# Side-chain replacements in an antibody Fv against a TRAM domain-containing protein

The target was a TRAM domain-containing protein from a Dehalococcoidia bacterium: MEAILAAAEPYEIHGTRFFRIAWVTADDPDKVSQGRVAREGMYANPQPGDRVEIRVLLGVIDSVTKVEPAKDV

The starting Fv, numbered sequentially along each chain: VH: QVQLLESGAVLARPGTSVKISCKASGFTFTDSIFHWVKQRPGQGLEWIGGNVTVVGVSMYDPKFQGRVTITADTSTSTVFMELSSLRSEDTAVYYCARDEFFAPGYWGQGTLVTVSS VL: DIQMTQSPSSLSASVGDRVTITCKASQDIDDYLSWYQQKPEKAPKSLIYYADSLEDGVPSRFSGSGSGTDYTLTISSLQPEDFATYYCLQNEEFPYTFGGGTKVEIK

This is the structural model for those sequences.
């Protein structure tokens, strides 16, 4: 699903590394959602305000990738 | 040196509105989640809602939805809470807080709102 | 909404006592639980986040434990400055919800 990344905080629990994230989707712009993703599933240097693609597998956030706006030539 | 400076105490009549403010300094305002927390005299803490400043989206506990409006002004680094149709049970201290790991983490001093006829 | 049941509502203890305070969530909160200390007429102070991670500057006599729905704050040896009211908060999902508080008093 496409979203705006609202927050991303790294943390670690005994050898397991995560980001806790918050996001807003265009489909529900008045709702902030929260979740976590393993660090290997997050792109480098996440910043609040980034456009992202969030993929969920079996109820777990599998990956978050940065979406760049299409560039017109 | 995170600082949250809340507006001064308010004495209000039932049926009116109050708007209180929380001015932030010492951190990037647009990277934050802000919370508002109510505490009635001698009572516990209640989460009212918050604002995610980068997207300008507010969240509310359903108990307060319809009477509370939370907004943020990035140009002044200030978060506001407006409470309408005031009643006696709205007499409380209202805390603003900036998040730490998404939860309230850095707290203002609180604003006492007193509602009496 | 997730309900947080905190117990006891108050307790009396002496300096040097071990104190335990519990919070029970109405559903699994995945360790997204914080603990706060509040002294009279003061803003709350954050003690613990993510169930068992101590905030910087919090004495090591404070510890958090638990998982799933059941969480505990422990003060291993109560000090005079620890007489206060303690609150838990779940931050797994909105709306965030506090426990009812535990007042720790001098015996």
């Amino acid at each position: 699903m496409e979203a705006i990344l609202a927050a991303a905080e790294p943390y670690e629990i005994h050898g397991t590394r995560f980001f806790r994230i918050a996001w807003v989707t265009a489909d529900d712009p008045d709702k902030v959602s929260q979740g976590r993703v393993a660090r290997e599933g997050m792109y480098a240097n996440p910043q609040p305000g980034d456009r992202v693609e969030i993929r969920v597998l079996l109820g777990v956030i599998d990956s978050v990738t940065k979406v760049e706006p299409a560039k017109d030539v | 040196q995170v600082q949250l400076l809340e507006s001064g105490a308010v004495l209000a009549r039932p049926g009116t509105s109050v708007k209180i403010s929380c001015k932030a300094s010492g951190f990037t305002f647009t990277d934050s989640i802000f919370h508002w927390v109510k505490q009635r005299p001698g009572q516990g803490l209640e989460w009212i809602g918050g604002n995610v400043t980068v997207v300008g989206v507010s969240m509310y506990d359903p108990k307060f939805q319809g009477r509370v409006t939370i907004t943020a002004d990035t140009s002044t680094s200030t978060v506001f809470m407006e409470l309408s149709s005031l009643r006696s049970e709205d007499t409380a201290v209202y805390y603003c807080a900036r998040d730490e790991f998404f939860a309230p983490g850095y707290w203002g001093q609180g604003t006492l709102v007193t509602v009496s006829s | 909404d997730i309900q947080m049941t905190q117990s006891p509502s108050s307790l009396s203890a002496s300096v040097g006592d071990r104190v335990t305070i519990t919070c029970k969530a109405s559903q699994d909160i995945d360790d997204y639980l914080s603990w706060y200390q509040q002294k009279p007429e003061k803003a709350p102070k954050s003690l613990i986040y993510y169930a068992d991670s101590l905030e910087d500057g919090v004495p090591s006599r404070f510890s958090g434990s638990g998982s799933g729905t059941d969480y505990t704050l422990t003060i291993s040896s109560l000090q005079p400055e620890d007489f206060a009211t303690y609150y838990c908060l779940q931050n797994e999902e909105f709306p965030y919800t506090f426990g009812g508080g535990t007042k720790v008093e001098i015996k």

All structures and outcomes here were computed, not measured in experiments.

## Heavy V57T/light N91D

This mutant was predicted to bind about as well as the starting design, which remained the baseline. Heavy Thr57 traded packing on target Val24 for a hydrogen bond to the target Pro29 backbone, and light Asp91 added a salt bridge with target Arg20. Light Tyr32 and Glu92 lost hydrogen bonds while others formed, so gains and losses may have cancelled.

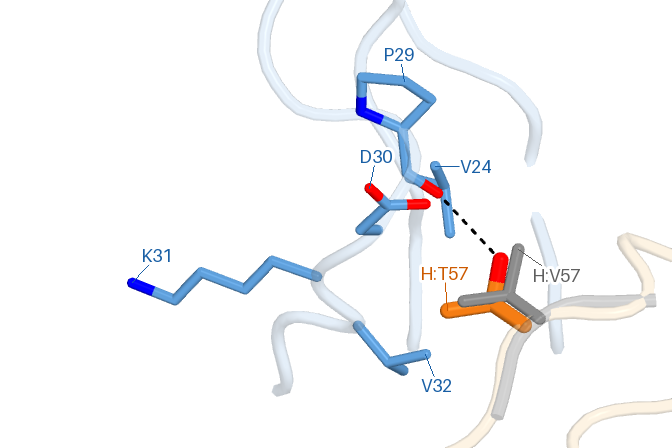
Heavy V57T near target Val24, Pro29 and Val32, with the old side chain gray, the new one orange and the target blue. Dashes in these pictures mark polar contacts in a single prediction; the text follows the consensus of the predictions, so the two can differ.

## Heavy V52I/F102W

These replacements were predicted to harm binding. In the heavy chain, Trp102 kept most of Phe102's broad contact and hydrogen-bonded to target Glu9, but Ile52 only grazed target Ala6 and Val32. Heavy Asp31, Val54 and Val55 also lost packing, suggesting that the pair shifted the heavy loops.

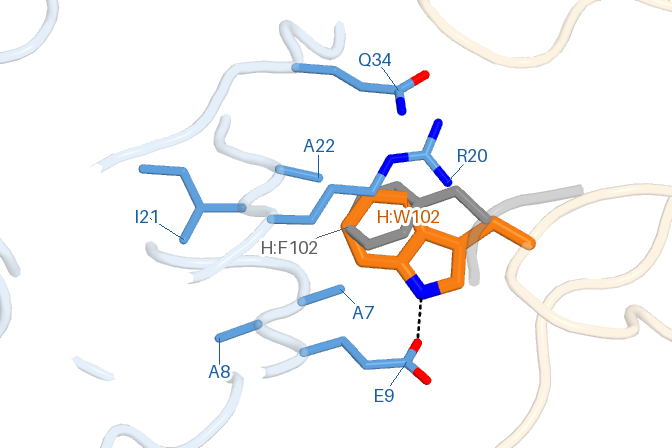
Heavy F102W among target Ala7, Glu9, Arg20, Ile21 and Ala22.

## Heavy D31N/F102Y/light Y32N

Introducing these replacements sharply lowered predicted binding. No reliable complex emerged, so the new contacts were unknown. Heavy Phe102 had covered strand residues including target Ala7, Ile21 and Ala22, while light Tyr32 had hydrogen-bonded to target Tyr11. Disturbing either could have mattered.

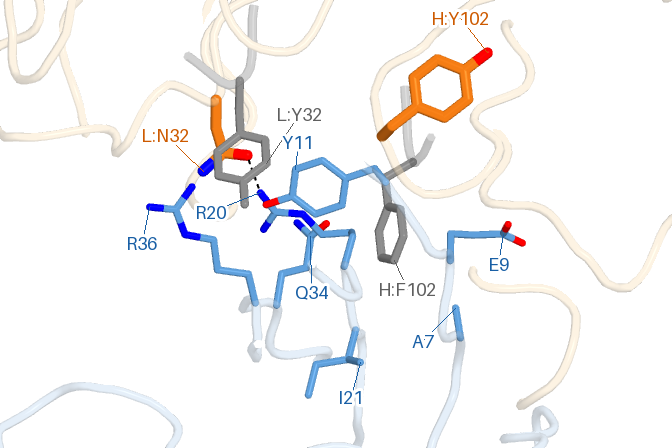
Heavy F102Y/light Y32N near target Ala7, Tyr11, Arg20 and Ile21.

## Heavy D31E/light Y32R/E92Q

In the predictions, this mutant performed worse than the baseline. Heavy Glu31 still rested on target Pro48. Light Arg32 kept the hydrogen bond to target Tyr11 but brought positive charge close to target Arg20 and Arg36, a likely source of repulsion. Light Gln92 also lost the backbone hydrogen bond that Glu92 had made to target Arg20.

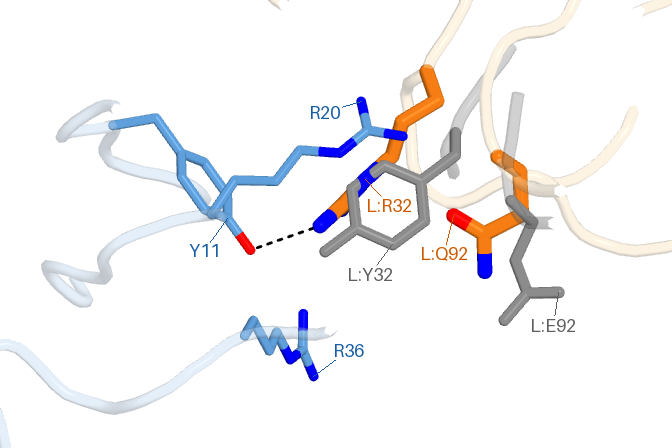
Light Y32R/E92Q beside target Tyr11, Arg20 and Arg36.

## Heavy D31Y/light Y32V

This mutant was much like the baseline in predicted binding. Heavy Tyr31 lay against target Pro48, as the aspartate had. Light Val32 still packed on target Arg20 but could not hydrogen-bond to target Tyr11, suggesting that this bond was dispensable.

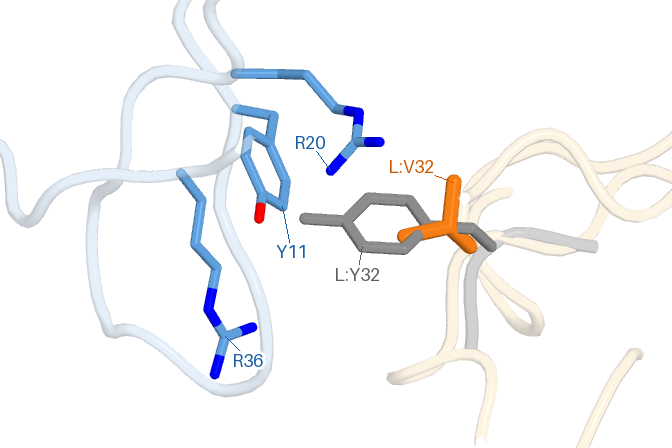
Light Y32V near target Tyr11, Arg20 and Arg36.

## Heavy V57Y/light Y32R/Y96R

This combination was predicted to be very detrimental, and no dependable pose was found. Heavy Val57 had packed on target Val24, Asp30 and Val32, and light Tyr96 had hydrogen-bonded to target Gln34. Added bulk or arginines near an already positive patch were plausible causes, but they could not be separated.

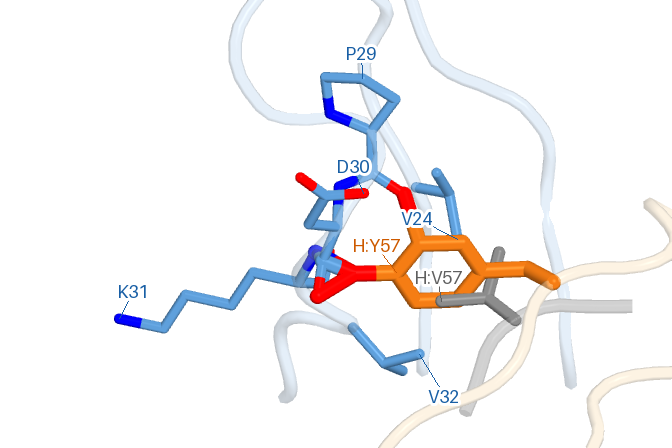
Heavy V57Y beside target Val24, Asp30 and Val32.

## Heavy V57L/light Y50S

Introducing this pair lowered predicted binding. Heavy Leu57 touched the same target residues as the valine. Light Ser50 still met target Tyr11 but, lacking the tyrosine ring, no longer reached target Ile13. That lost nonpolar contact may have contributed.

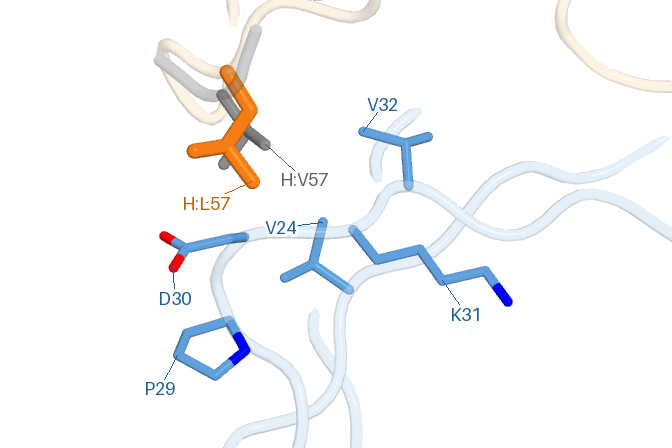
Heavy V57L against target Val24, Asp30 and Val32.

## Heavy V52T/light Y96F

The mutant's modelled binding was worse than the baseline's. Heavy Thr52 stayed on target Ala6 and Val32, although its hydroxyl may have suited those nonpolar neighbours poorly. Light Phe96, without the tyrosine hydroxyl, lost the hydrogen bond and most contact with target Gln34. Heavy Phe101 also left target Glu9.

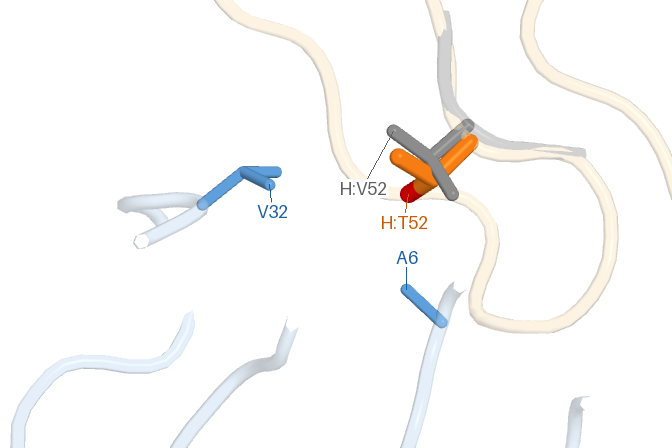
Heavy V52T next to target Ala6 and Val32.

## Heavy T30G/F102R/light N91K

This mutant was predicted to be a far weaker binder, and it could not be placed with confidence. Heavy Thr30 had only brushed target Pro48. Heavy Phe102 and light Asn91, however, had both contacted target Arg20, so positive side chains there were probably repelled.

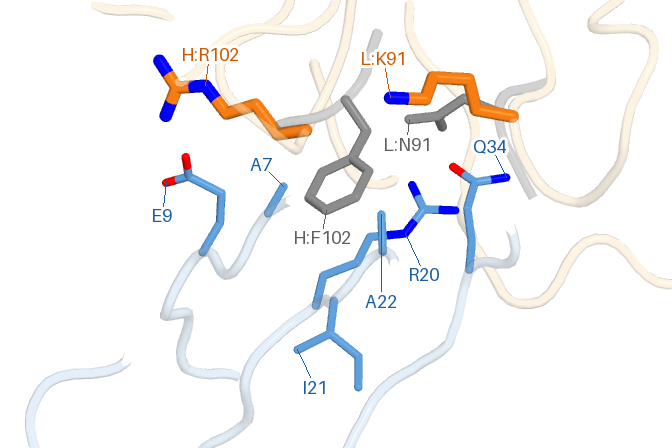
Heavy F102R/light N91K, laid onto the earlier design's pose, near target Ala7, Glu9, Arg20 and Gln34.

## Light D30A/Y32E/Y50S

Together, these replacements were predicted to be neutral. In the light chain, Ala30 remained peripheral and Ser50 gave up most of the packing on target Tyr11 and Ile13. Light Glu32 kept the hydrogen bond to target Tyr11 and formed salt bridges with target Arg20 and Arg36, as did light Glu92. Complementary charge may have offset the lost packing.

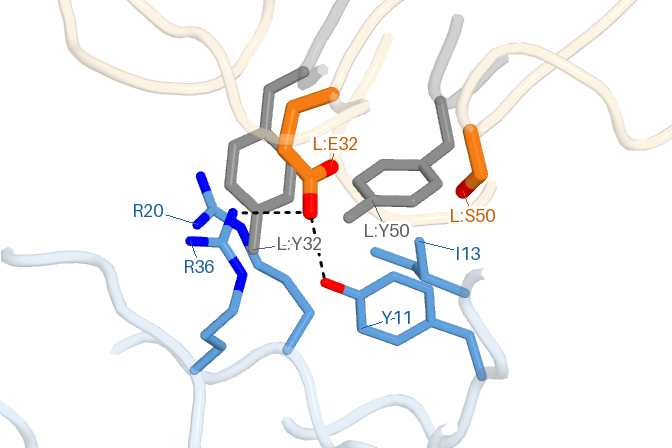
Light Y32E/Y50S near target Tyr11, Ile13, Arg20 and Arg36.

## Heavy F102N/light D30E/N91Y

Introducing these replacements greatly reduced predicted binding. Light Glu30 stayed marginal, and light Tyr91 kept the backbone hydrogen bond to target Arg20 while adding packing. Small, polar heavy Asn102 retained almost none of the phenylalanine's contacts. Heavy Phe101 moved onto target Ala7, Ile21 and Ala22, but heavy Asp31, Val52 and Val55 lost packing, so the neighbouring ring was apparently a poor substitute.

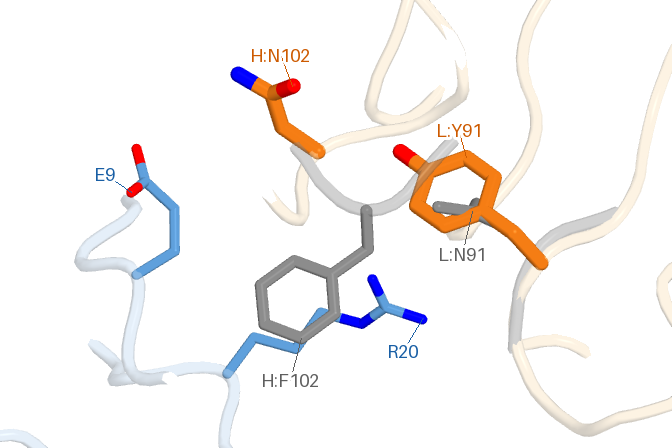
Heavy F102N/light N91Y near target Glu9 and Arg20, with the old binder laid onto the new pose.

## Heavy V57T/light D31Y/D52E

This mutant performed better in the predictions and became the baseline. Heavy Thr57 hydrogen-bonded to the target Pro29 backbone, this time keeping all the valine's packing. Neither light-chain aspartate had made steady contact, whereas light Tyr31 packed on target Ile13 and His14, and the longer light Glu52 hydrogen-bonded to that histidine. Heavy Asp99 also no longer sat close to the like-charged target Glu9.

Since V57T had earlier appeared in a neutral mutant, the extended light-chain contact was an attractive explanation, though no replacement was tested alone.

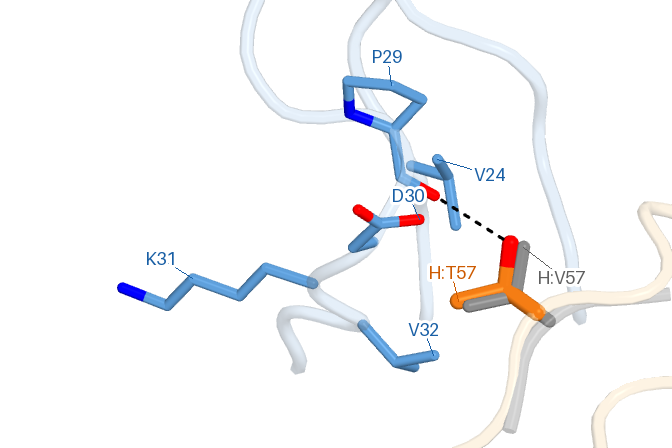
Heavy V57T beside target Val24, Pro29, Asp30 and Val32.

## Heavy D31N/light E92N

This mutant's predicted binding was about the same as the new baseline's. Heavy Asn31 kept the contact with target Pro48. Light Asn92 lost the backbone hydrogen bonds of Glu92 to target Arg20 and Gln34, which therefore seemed unnecessary in this setting.

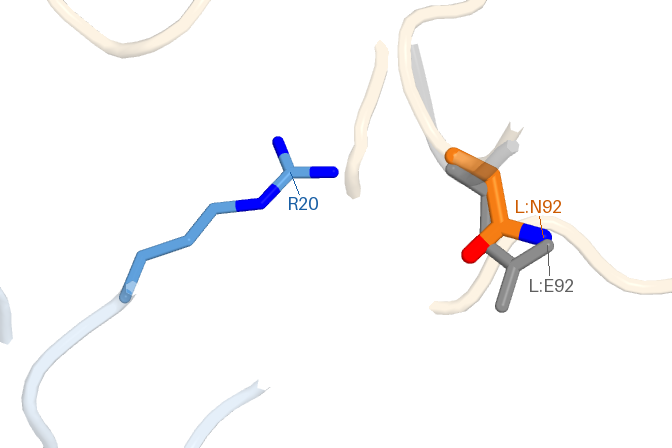
Light E92N next to target Arg20.

## Heavy T53V/F101H

This pair was predicted to benefit binding and was carried forward into the baseline. Heavy position 53 made no steady contact before or after. Heavy Phe101 had only skimmed target Glu9, whereas His101 packed against it and formed a hydrogen bond, as did light Tyr50. A ring able to donate a hydrogen bond plausibly suited the carboxylate better. Heavy Val54 also shifted from target Ala6 to Gly49, so an indirect effect of heavy Val53 remained possible.

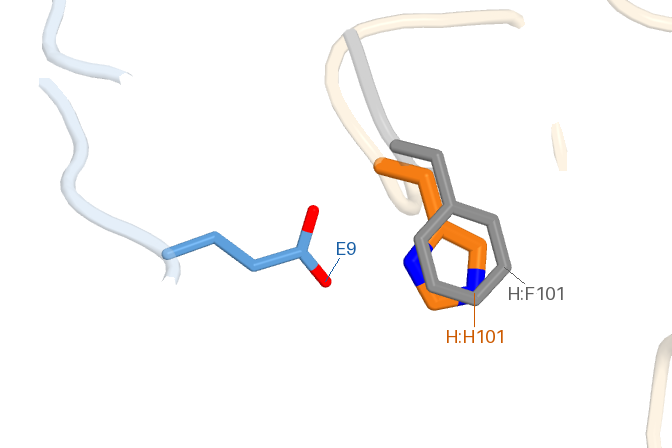
Heavy F101H beside target Glu9.

## Heavy V52W/T57M/light E52S

Introducing these replacements left predicted binding about intact, and the baseline stood. Heavy Trp52 kept target Val32 but left Ala6, which heavy Val54 and Val55 picked up. Heavy Met57 exchanged the threonine's hydrogen bond for packing along target Pro29, Asp30 and Lys31. Light Ser52 lost target His14. Repacking may have compensated, though the contacts did not fully explain the tolerance.

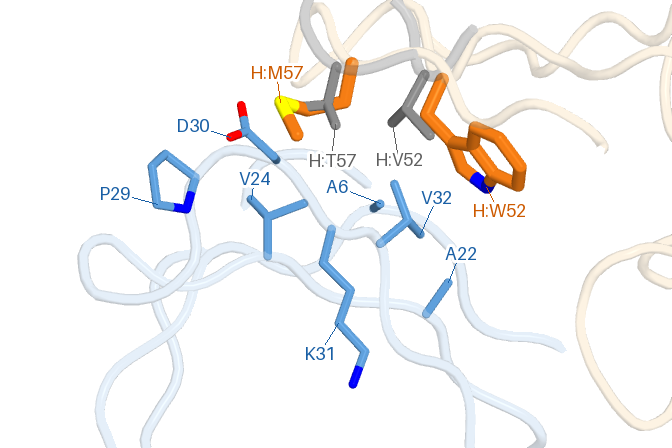
Heavy V52W/T57M near target Ala6, Pro29, Asp30, Lys31 and Val32.

## Heavy F102E/light F94T

This mutant was computed to perform far worse than the baseline. Heavy Glu102 formed a salt bridge with target Arg20 but abandoned target Ala7, Ile21 and Ala22. Light Thr94 lost the phenylalanine's packing on target Val32 and Gln34. The new ion pair apparently could not make up for the loss of both rings.

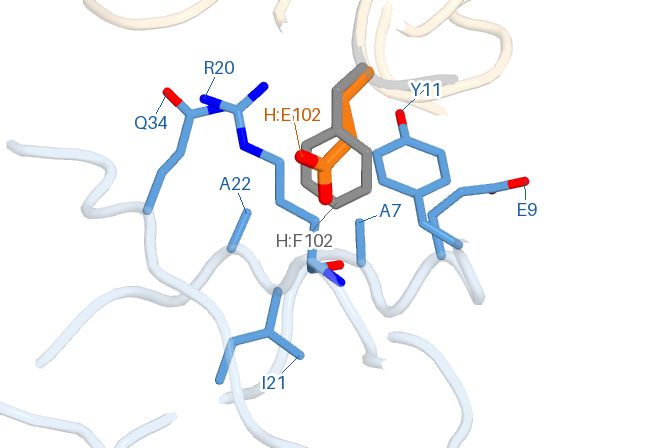
Heavy F102E among target Ala7, Arg20, Ile21 and Ala22.

## What the predictions favored

The best design carried heavy T53V/V57T/F101H and light D31Y/D52E. It had a confidently modelled interface and was predicted to bind far better than the starting Fv.

Its sequence was: VH: QVQLLESGAVLARPGTSVKISCKASGFTFTDSIFHWVKQRPGQGLEWIGGNVVVVGTSMYDPKFQGRVTITADTSTSTVFMELSSLRSEDTAVYYCARDEHFAPGYWGQGTLVTVSS VL: DIQMTQSPSSLSASVGDRVTITCKASQDIDYYLSWYQQKPEKAPKSLIYYAESLEDGVPSRFSGSGSGTDYTLTISSLQPEDFATYYCLQNEEFPYTFGGGTKVEIK

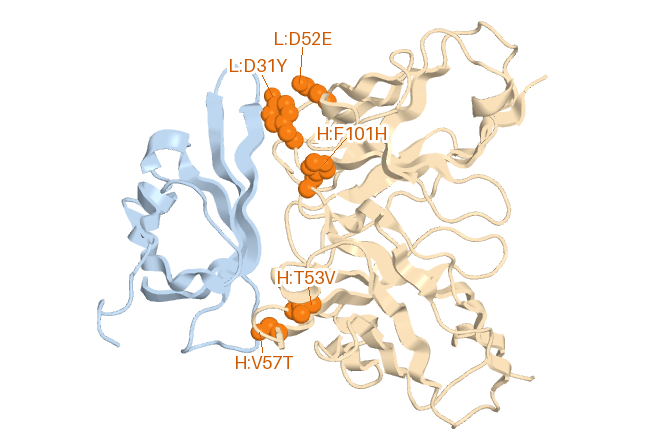
The final complex, with the target pale blue, the binder pale orange and side chains that differ from the start as orange spheres.

The predictions favored phenylalanine at heavy 102, covering target Ala7, Arg20, Ile21 and Ala22. Every mutant that replaced it fared worse, although each carried other changes. Beside it, they favored a hydrogen-bond donor for target Glu9, supplied by heavy His101 with light Tyr50.

In the light chain, the preferred arrangement placed Tyr31 on target Ile13 and His14, Phe94 on target Val32 and Gln34, and the Tyr96 hydroxyl at that glutamine. Neutral or acidic side chains, such as tyrosine, valine or glutamate at light 32, suited the region around target Arg20 and Arg36.

Heavy Val52, Val54, Val55 and Met59 supplied nonpolar packing across target Ile4, Ala6, Val24, Val32 and Pro48. Heavy Thr57 and light Glu52 added hydrogen bonds that appeared replaceable, and heavy 31 accepted varied side chains.

The predictions argued against positive charge near the target's Arg20 and Arg36, against removing the light Tyr96 hydroxyl, and above all against trading the heavy Phe102 ring for a small polar or charged side chain.